The target is a carboxymuconolactone decarboxylase family protein from Phycisphaerae.

Target sequence: MSRLPIQDLQSTTGPNKQIYDALQKMLGTVPNMARVMGNSPAVLQAWAQFNGTLGSAKLPAKTREQIALLTAENNACDYCLSAHTAIGKLVGLKQDEIDAARDGLSGDARTSASLAFAQAVIDSKGGVSDDDFAAAKEAGLSDAELAEVVAAVALNVFTNYFNRAFGVDVDFPAVHARKAALAV

Its site combines the stretch from Lys25 to Thr29, the helical residues Ala61 and Arg64, a helix end from Ala86 to Gly92, and a loop carrying Asp171, Phe172 and Pro173. The binder is a helical minibinder of 66 residues.

Starting binder sequence: SLSIEEKKEKALSLHRDIMKLMRKHGDPPIGNVAKIAYGFIKNGPDEQIDPSLDYLEEELEELERR

Predicted starting complex, target first:
Amino acid sequence: MSRLPIQDLQSTTGPNKQIYDALQKMLGTVPNMARVMGNSPAVLQAWAQFNGTLGSAKLPAKTREQIALLTAENNACDYCLSAHTAIGKLVGLKQDEIDAARDGLSGDARTSASLAFAQAVIDSKGGVSDDDFAAAKEAGLSDAELAEVVAAVALNVFTNYFNRAFGVDVDFPAVHARKAALAV
Amino acid sequence: SLSIEEKKEKALSLHRDIMKLMRKHGDPPIGNVAKIAYGFIKNGPDEQIDPSLDYLEEELEELERR
Repeated sequence: MSRLPIQDLQSTTGPNKQIYDALQKMLGTVPNMARVMGNSPAVLQAWAQFNGTLGSAKLPAKTREQIALLTAENNACDYCLSAHTAIGKLVGLKQDEIDAARDGLSGDARTSASLAFAQAVIDSKGGVSDDDFAAAKEAGLSDAELAEVVAAVALNVFTNYFNRAFGVDVDFPAVHARKAALAV
Repeated sequence: SLSIEEKKEKALSLHRDIMKLMRKHGDPPIGNVAKIAYGFIKNGPDEQIDPSLDYLEEELEELERR
């Protein structure tokens, strides 16, 4: 049960309509998160542009979904885990790769390095140690990829916080965080 | 192996069958993923076609078992 209204797609006008039309065309549906974000056209636009621009990143789509799964697990966001499990499959992640990503693990060396750096960013709230930064460089992550990992974590923290703060109703097959949302 | 156009035609058929079963049994979350999978096949990058098509095939089989 969402704490904010879900926007009605048929009566939507202005900047929200353009974004909802694009999502409808691309995805065949407008996810509940986007319909709640539309209570602020600025928030919906910020998410759409941030998410959309990262689509051209050097990090592969699979790796970006793995970072999303890791971040969502760390923030105990069931909506986000549910959505990214579904999208992860559609971009080619197998279930065992999805499960591993939630723990920061991958059998692919470059993906593993990206997840390790993402975990370091999450654990330090951006204050990555010299050792962790050096390890990421030695593993072969480029300057662009390092920047993209930070951006991908921040994007997902944004959506994790949004979905949790407003109790956005899950409209994907449900996946529950293994790390308790008992951060309190 | 199927051409890209043959894969898109197969995806349309699978999508229709899934939507018919969704109207009959009701499962909105699975219906949403099927819509996204079809959207990725129609409008997304070519490398997403095969995994999205695999999803549609697996989901139809699962729904038919219910």

All structures and binding outcomes here are computational estimates, and none has been measured. Each trial makes one or more changes to the incumbent, the best design so far, and is judged against it.

Problem. How does the starting design respond to A37V/S52L, in its second and third helices?

Solution. The variant ranks far worse. Val37 rests against target Leu90 as Ala37 did, but Leu52 cannot make the hydrogen bond from the Ser52 hydroxyl to that residue's backbone. Binder Asn32 gains hydrogen bonding to target Asp171, while binder Val33 loses target Ala86 and Leu90. Extra bulk and the missing hydroxyl may both disturb the fit.

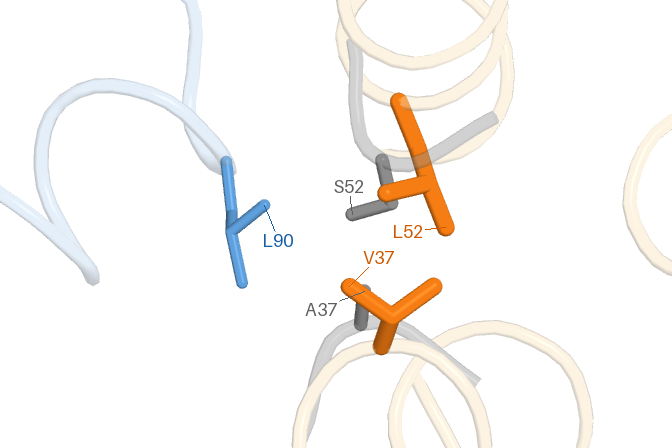
A37V/S52L beside target Leu90, with old side chains in gray, new ones in orange and target residues in blue. Only one of the repeated predictions is pictured each time, with dashes for its possible hydrogen bonds; the description keeps to bonds found in a majority of the models.

Problem. What follows from N32L/G39I, which puts two hydrophobic side chains on the second helix?

Solution. The pair is expected to reduce affinity sharply. Leu32 lies against target Thr29, Asp171 and Phe172 but lacks the Asn32 hydrogen bond to the Asp171 backbone. Ile39 reaches target Leu27, where glycine only grazed Met26, and binder Asn43 loses its bond to the backbone of target Lys25. The added packing apparently cannot replace these polar links.

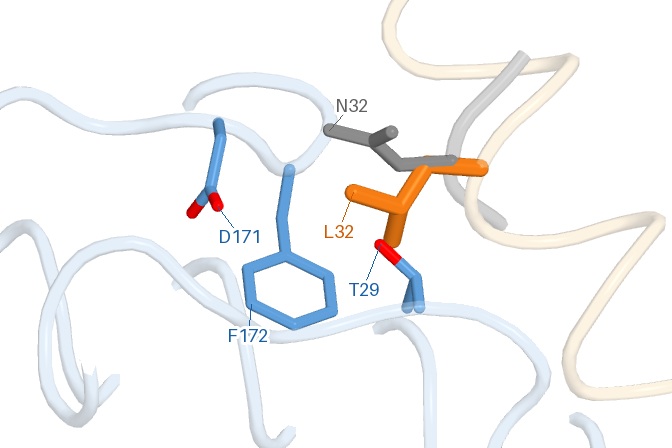
N32L with target Thr29, Asp171 and Phe172.

Problem. What does P51K do in the third helix?

Solution. It scores far below the incumbent. Pro51 sits against target Leu90, Val91 and Gly92, whereas the lysine variant cannot be placed reliably on the target. A compact, rigid ring probably suits this helix end better than a long, flexible chain.

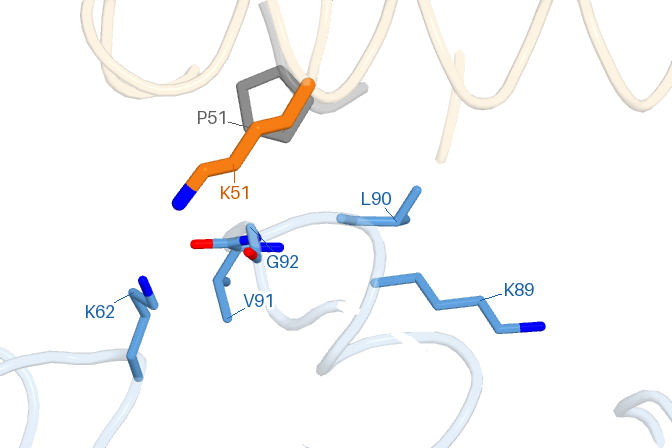
P51K overlaid on the incumbent's pose, with target Lys62 and Lys89 to Gly92.

Problem. How does P29K/P51L, replacing two prolines, compare?

Solution. By the model, it is much less likely to bind. Lys29 keeps the proline's contacts with target Phe172 and Pro173 and adds Asp171. Leu51 retains target Val91 and Gly92 but leaves Leu90. The hydrogen bond to the Leu90 backbone passes from binder Ser52 to Gln48, suggesting that the third helix shifts.

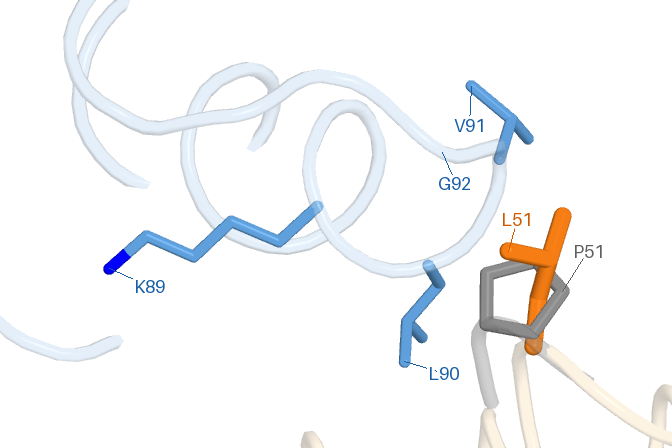
P51L with target Lys89, Leu90, Val91 and Gly92.

Problem. What is the effect of P29L/N32L, both early in the second helix?

Solution. It is predicted to be strongly deleterious, and the binder's position becomes uncertain. The changes remove both the proline ring that meets target Phe172 and Pro173 and the amide that bonds to the backbone of target Asp171. Either loss could loosen the hold on this loop.

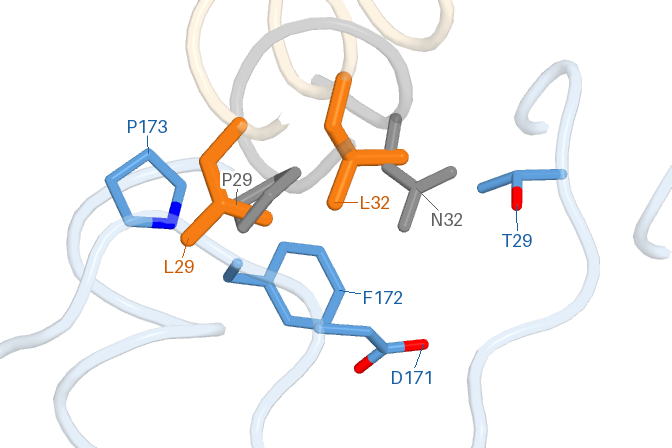
P29L/N32L with target Thr29, Asp171, Phe172 and Pro173.

Problem. Where does N32S/A37F, shrinking one side chain and enlarging another, rank?

Solution. It ranks far worse, with no trustworthy binding arrangement. Serine is polar but may be too short to reach the backbone of target Asp171 as asparagine does. Phenylalanine may overfill the space that alanine occupies beside target Leu90.

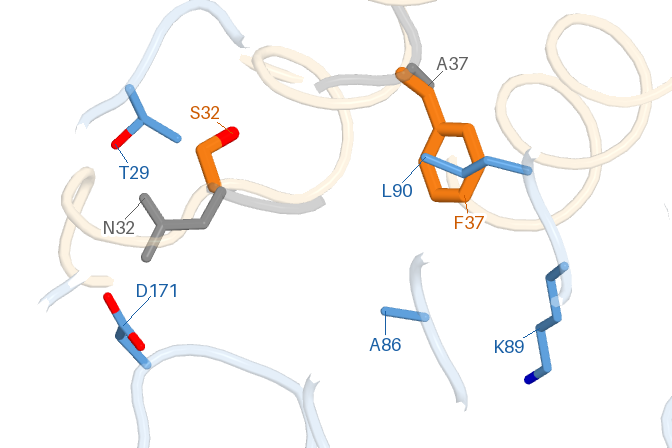
N32S/A37F overlaid on the incumbent's pose, with target Thr29, Ala86, Lys89, Leu90 and Asp171.

Problem. How does I30V, which trims one carbon from a side chain in the second helix, fare?

Solution. It scores above the starting design and becomes the incumbent. Valine, like isoleucine, only brushes target Pro173, but neighbouring binder Pro29 now also meets target Asp171. The smaller residue may let the helix settle against the loop, though the contacts explain little.

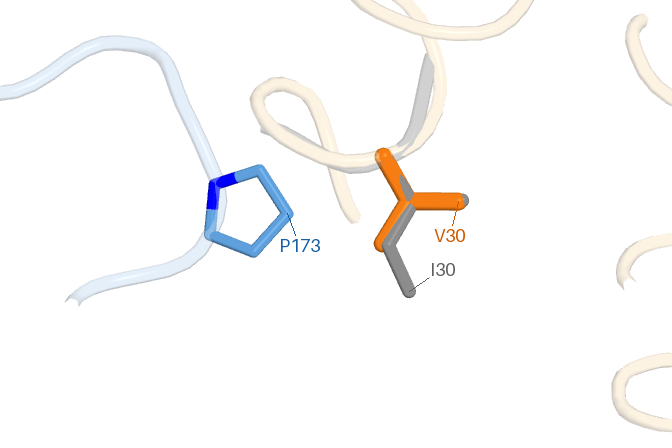
I30V beside target Pro173.

Problem. What comes of A37I/Q48M, with a change in each of the second and third helices?

Solution. A large reduction in affinity is expected, and the model finds no dependable placement. Ala37 lay against target Leu90 and Gln48 against target Val91. Every enlargement tried at position 37 has fared badly, which suggests a tight space, but each came with another change.

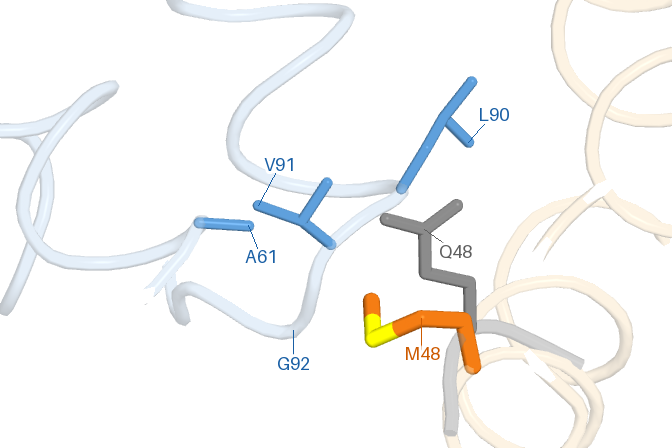
Q48M overlaid on the incumbent's pose, with target Ala61, Leu90, Val91 and Gly92.

Problem. What happens with I36M/Q48Y, which introduces a flexible hydrophobic chain and an aromatic ring?

Solution. The pair is predicted to be beneficial, and both changes join I30V in the incumbent. Met36 keeps the backbone-to-backbone hydrogen bond with target Leu27 and the packing against Leu27, Leu90 and Phe172, exchanging Thr29 for Ile87. Tyr48 extends beyond target Val91 to Ala61. Fuller coverage of nonpolar surface may outweigh the loss of a bond from binder Asn32 to target Thr29 and of binder Pro29's contact with target Asp171. Neither change can be credited separately.

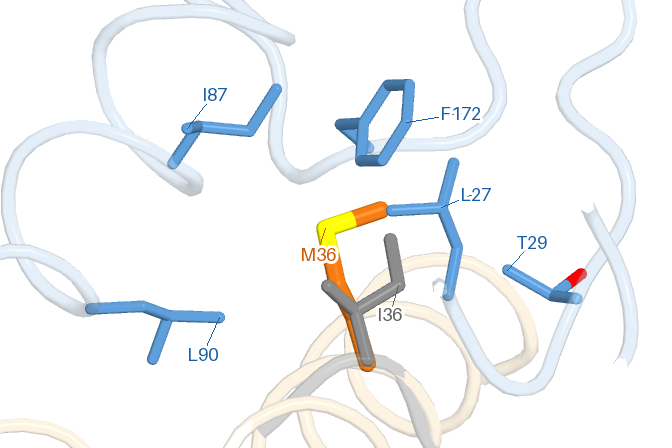
I36M with target Leu27, Thr29, Ile87, Leu90 and Phe172.

Problem. How does G39V/P51E, adding a branched side chain and a negative charge, compare?

Solution. This variant falls far below the incumbent in score. Val39 gains packing against target Met26, Leu27 and Gly28, but Glu51 keeps only target Gly92 of the proline's partners. Binder Val33 and Ala37 also lose target Leu90. Bulk at position 39 may push the helix away, although replacing Pro51 could account for the result by itself.

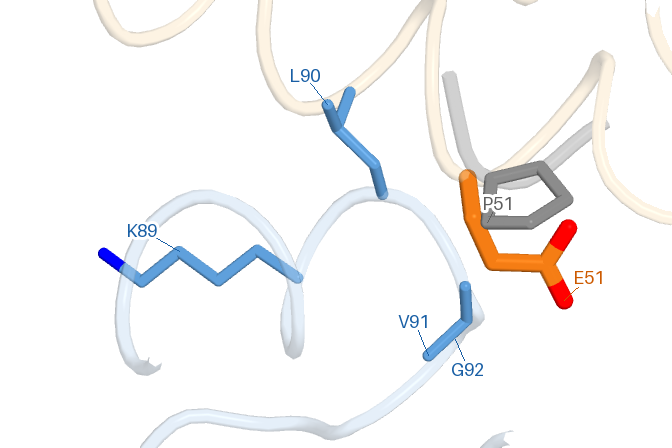
P51E with target Lys89, Leu90, Val91 and Gly92.

Problem. What does the model make of two leucines in the third helix, Y48L/P51L?

Solution. It finds binding much less likely and cannot position the binder with confidence. Tyr48 spanned target Ala61 and Val91, and Pro51 covered target Leu90 to Gly92. Leucine is nonpolar too, so shape probably matters here as well as hydrophobicity.

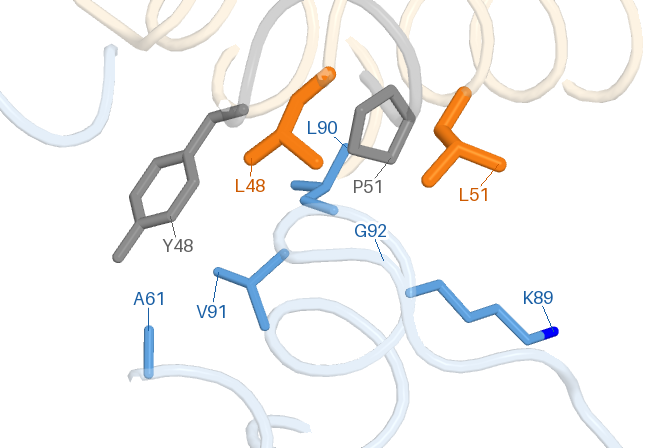
Y48L/P51L with target Ala61 and Lys89 to Gly92.

Problem. What is the result of M36I/Y48K, which restores an isoleucine and adds a lysine?

Solution. The design ranks worse. Ile36 keeps all of methionine's partners and adds target Thr29, while Lys48 holds target Val91 but gives up Ala61. That points tentatively to the missing aromatic ring, although the two effects are not separated.

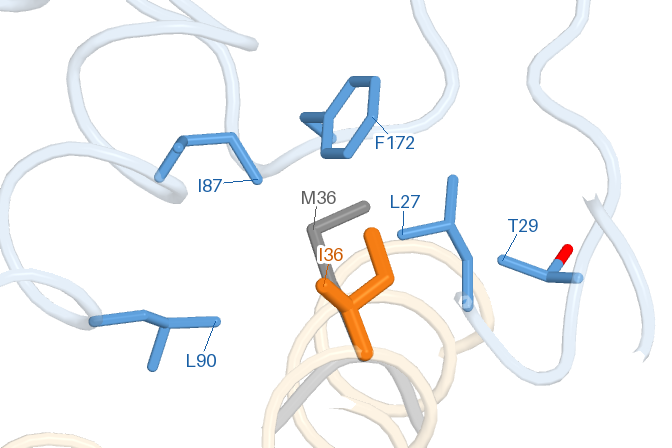
M36I with target Leu27, Thr29, Ile87, Leu90 and Phe172.

Problem. How does N43M/Y48R, which replaces an amide and an aromatic ring, fare?

Solution. It is expected to reduce affinity greatly. Met43 still touches target Lys25 but loses the asparagine's hydrogen bond to that backbone and its contact with Met26. Arg48 keeps target Val91, loses Ala61 and brings a positive charge close to target Arg64. Repulsion and the lost bond may both contribute.

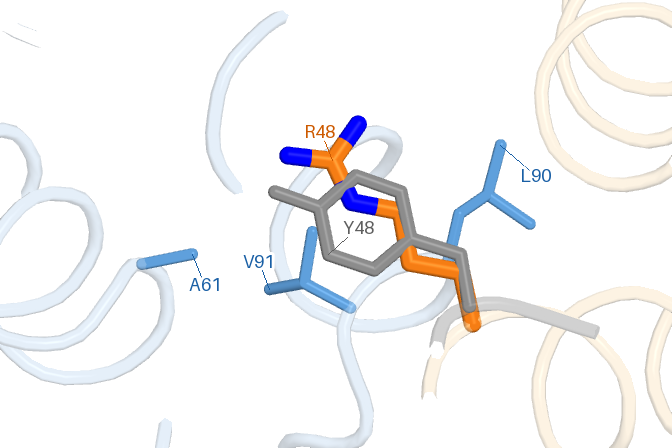
Y48R with target Ala61, Leu90 and Val91.

Problem. What does E5P do near the start of the first helix?

Solution. It is predicted to be neutral, and the incumbent stays. Neither glutamate nor proline makes a lasting contact with the target, and proline is often tolerated in the opening turn of a helix.

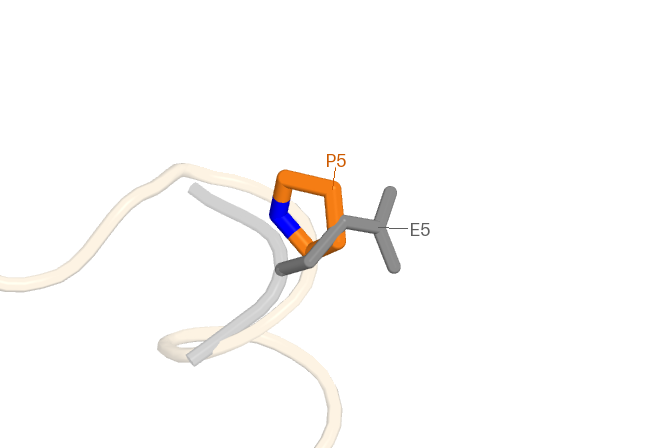
E5P, with no target residue near enough to be drawn.

Problem. Where does F40E/Y48A, exchanging two aromatic residues, rank?

Solution. It ranks far worse. Phe40 lay across target Leu27, Ile87 and Leu90, a nonpolar patch ill suited to a carboxylate, and Glu40 merely skims target Met26. Ala48 reaches neither target Ala61 nor Val91. Binder Val33, Met36 and Pro51 all lose target Leu90 too, suggesting that the hydrophobic centre of the interface loosens.

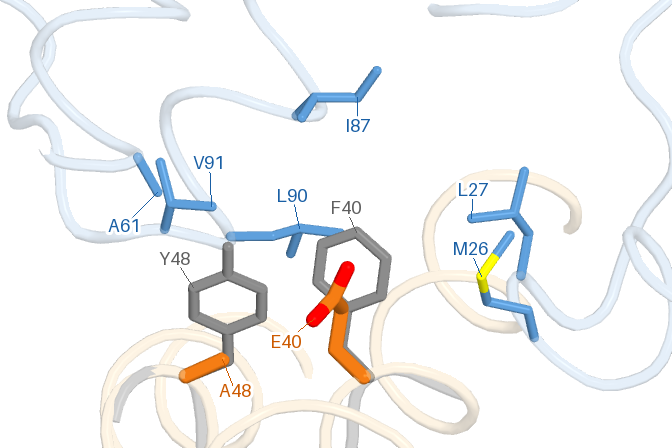
F40E/Y48A with target Met26, Leu27, Ala61, Ile87, Leu90 and Val91.

Problem. What follows when P29A/P51F puts a small residue and a large one in place of prolines?

Solution. The prediction is strongly deleterious. Both new residues keep their predecessors' partners, so the visible losses lie elsewhere. Binder Val33 leaves target Leu90, binder Phe40 leaves target Ile87, and binder Ser52 no longer bonds to the Leu90 backbone. The prolines may help to position their neighbours.

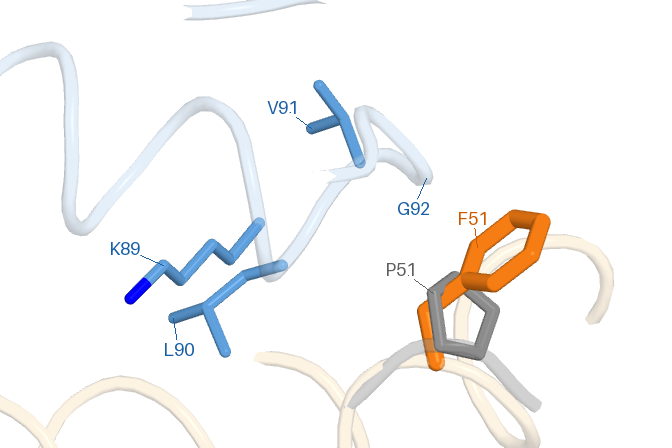
P51F with target Lys89, Leu90, Val91 and Gly92.

Problem. How does K35R, exchanging one basic residue for another in the second helix, compare?

Solution. It scores about level with the incumbent and is not kept. Arginine lies against target Gly28 just as lysine does, and its guanidinium group finds no new partner.

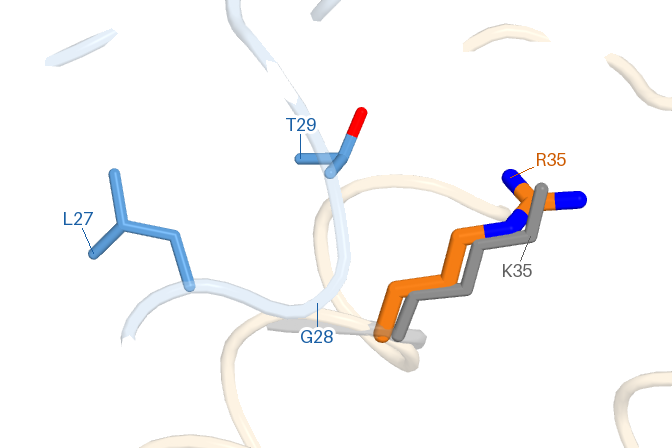
K35R with target Leu27, Gly28 and Thr29.

Problem. What is the effect of H25L/Y55W, in the first and third helices?

Solution. The pair is expected to enhance affinity, and both changes are kept. Position 25 has no persistent target contact before or after. Trp55 keeps tyrosine's contact with target Leu90 and extends its larger ring to Lys89. Binder Val30, Asn32 and Lys35 also gain packing against target Pro173, Phe172 and Thr29, respectively. The tryptophan offers the more direct explanation, but Leu25 could act through the binder's own fold.

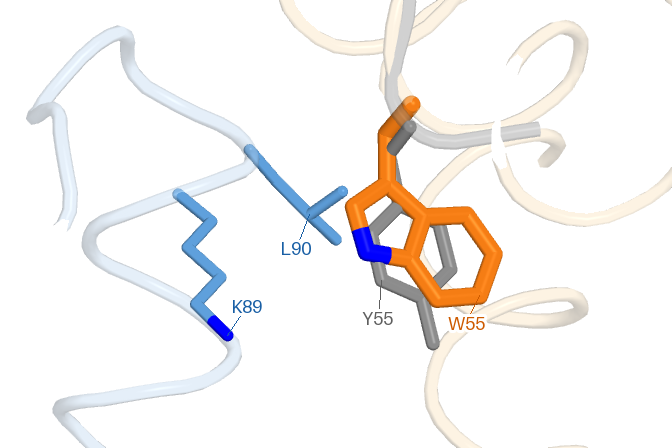
Y55W with target Lys89 and Leu90.

The best design overall carries H25L/I30V/I36M/Q48Y/Y55W. It ranks far better than the starting design, and its interface is predicted with confidence.

Final binder sequence: SLSIEEKKEKALSLHRDIMKLMRKLGDPPVGNVAKMAYGFIKNGPDEYIDPSLDWLEEELEELERR

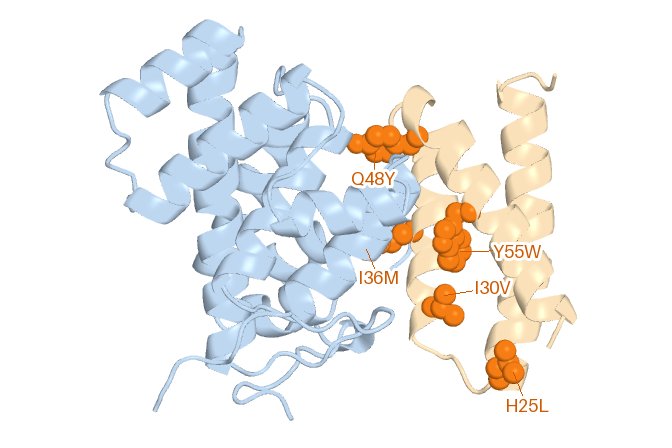
The whole final complex, with the target in pale blue, the binder in pale orange and side chains that differ from the start as orange spheres.

For this target, the predictions favor a closely fitted nonpolar surface over target Leu27, Ile87, Leu90 and Phe172. The binder supplies it through Val33, Met36, the small Ala37 and the aromatic Phe40. At the edges, they favor broad rings, with binder Tyr48 reaching target Ala61 and Val91, and binder Trp55 covering target Lys89 and Leu90. Compact side chains suit binder Pro51 at the target's helix end, and binder Pro29 and Val30 beside target Pro173.

The favored designs also keep hydrogen bonds to the target's backbone: from the side chains of binder Asn32, Asn43 and Ser52 to Asp171, Lys25 and Leu90, respectively, and from the backbone of binder residue 36 to Leu27.

The clearest change to avoid is a lysine in place of Pro51, and every other replacement there also appears in a much lower-ranked design. On the evidence of paired changes, the predictions further disfavor replacing Pro29 or those polar side chains, adding bulk at binder positions 37 and 39, placing an acid at 40, or putting a positive charge at 48, near target Arg64.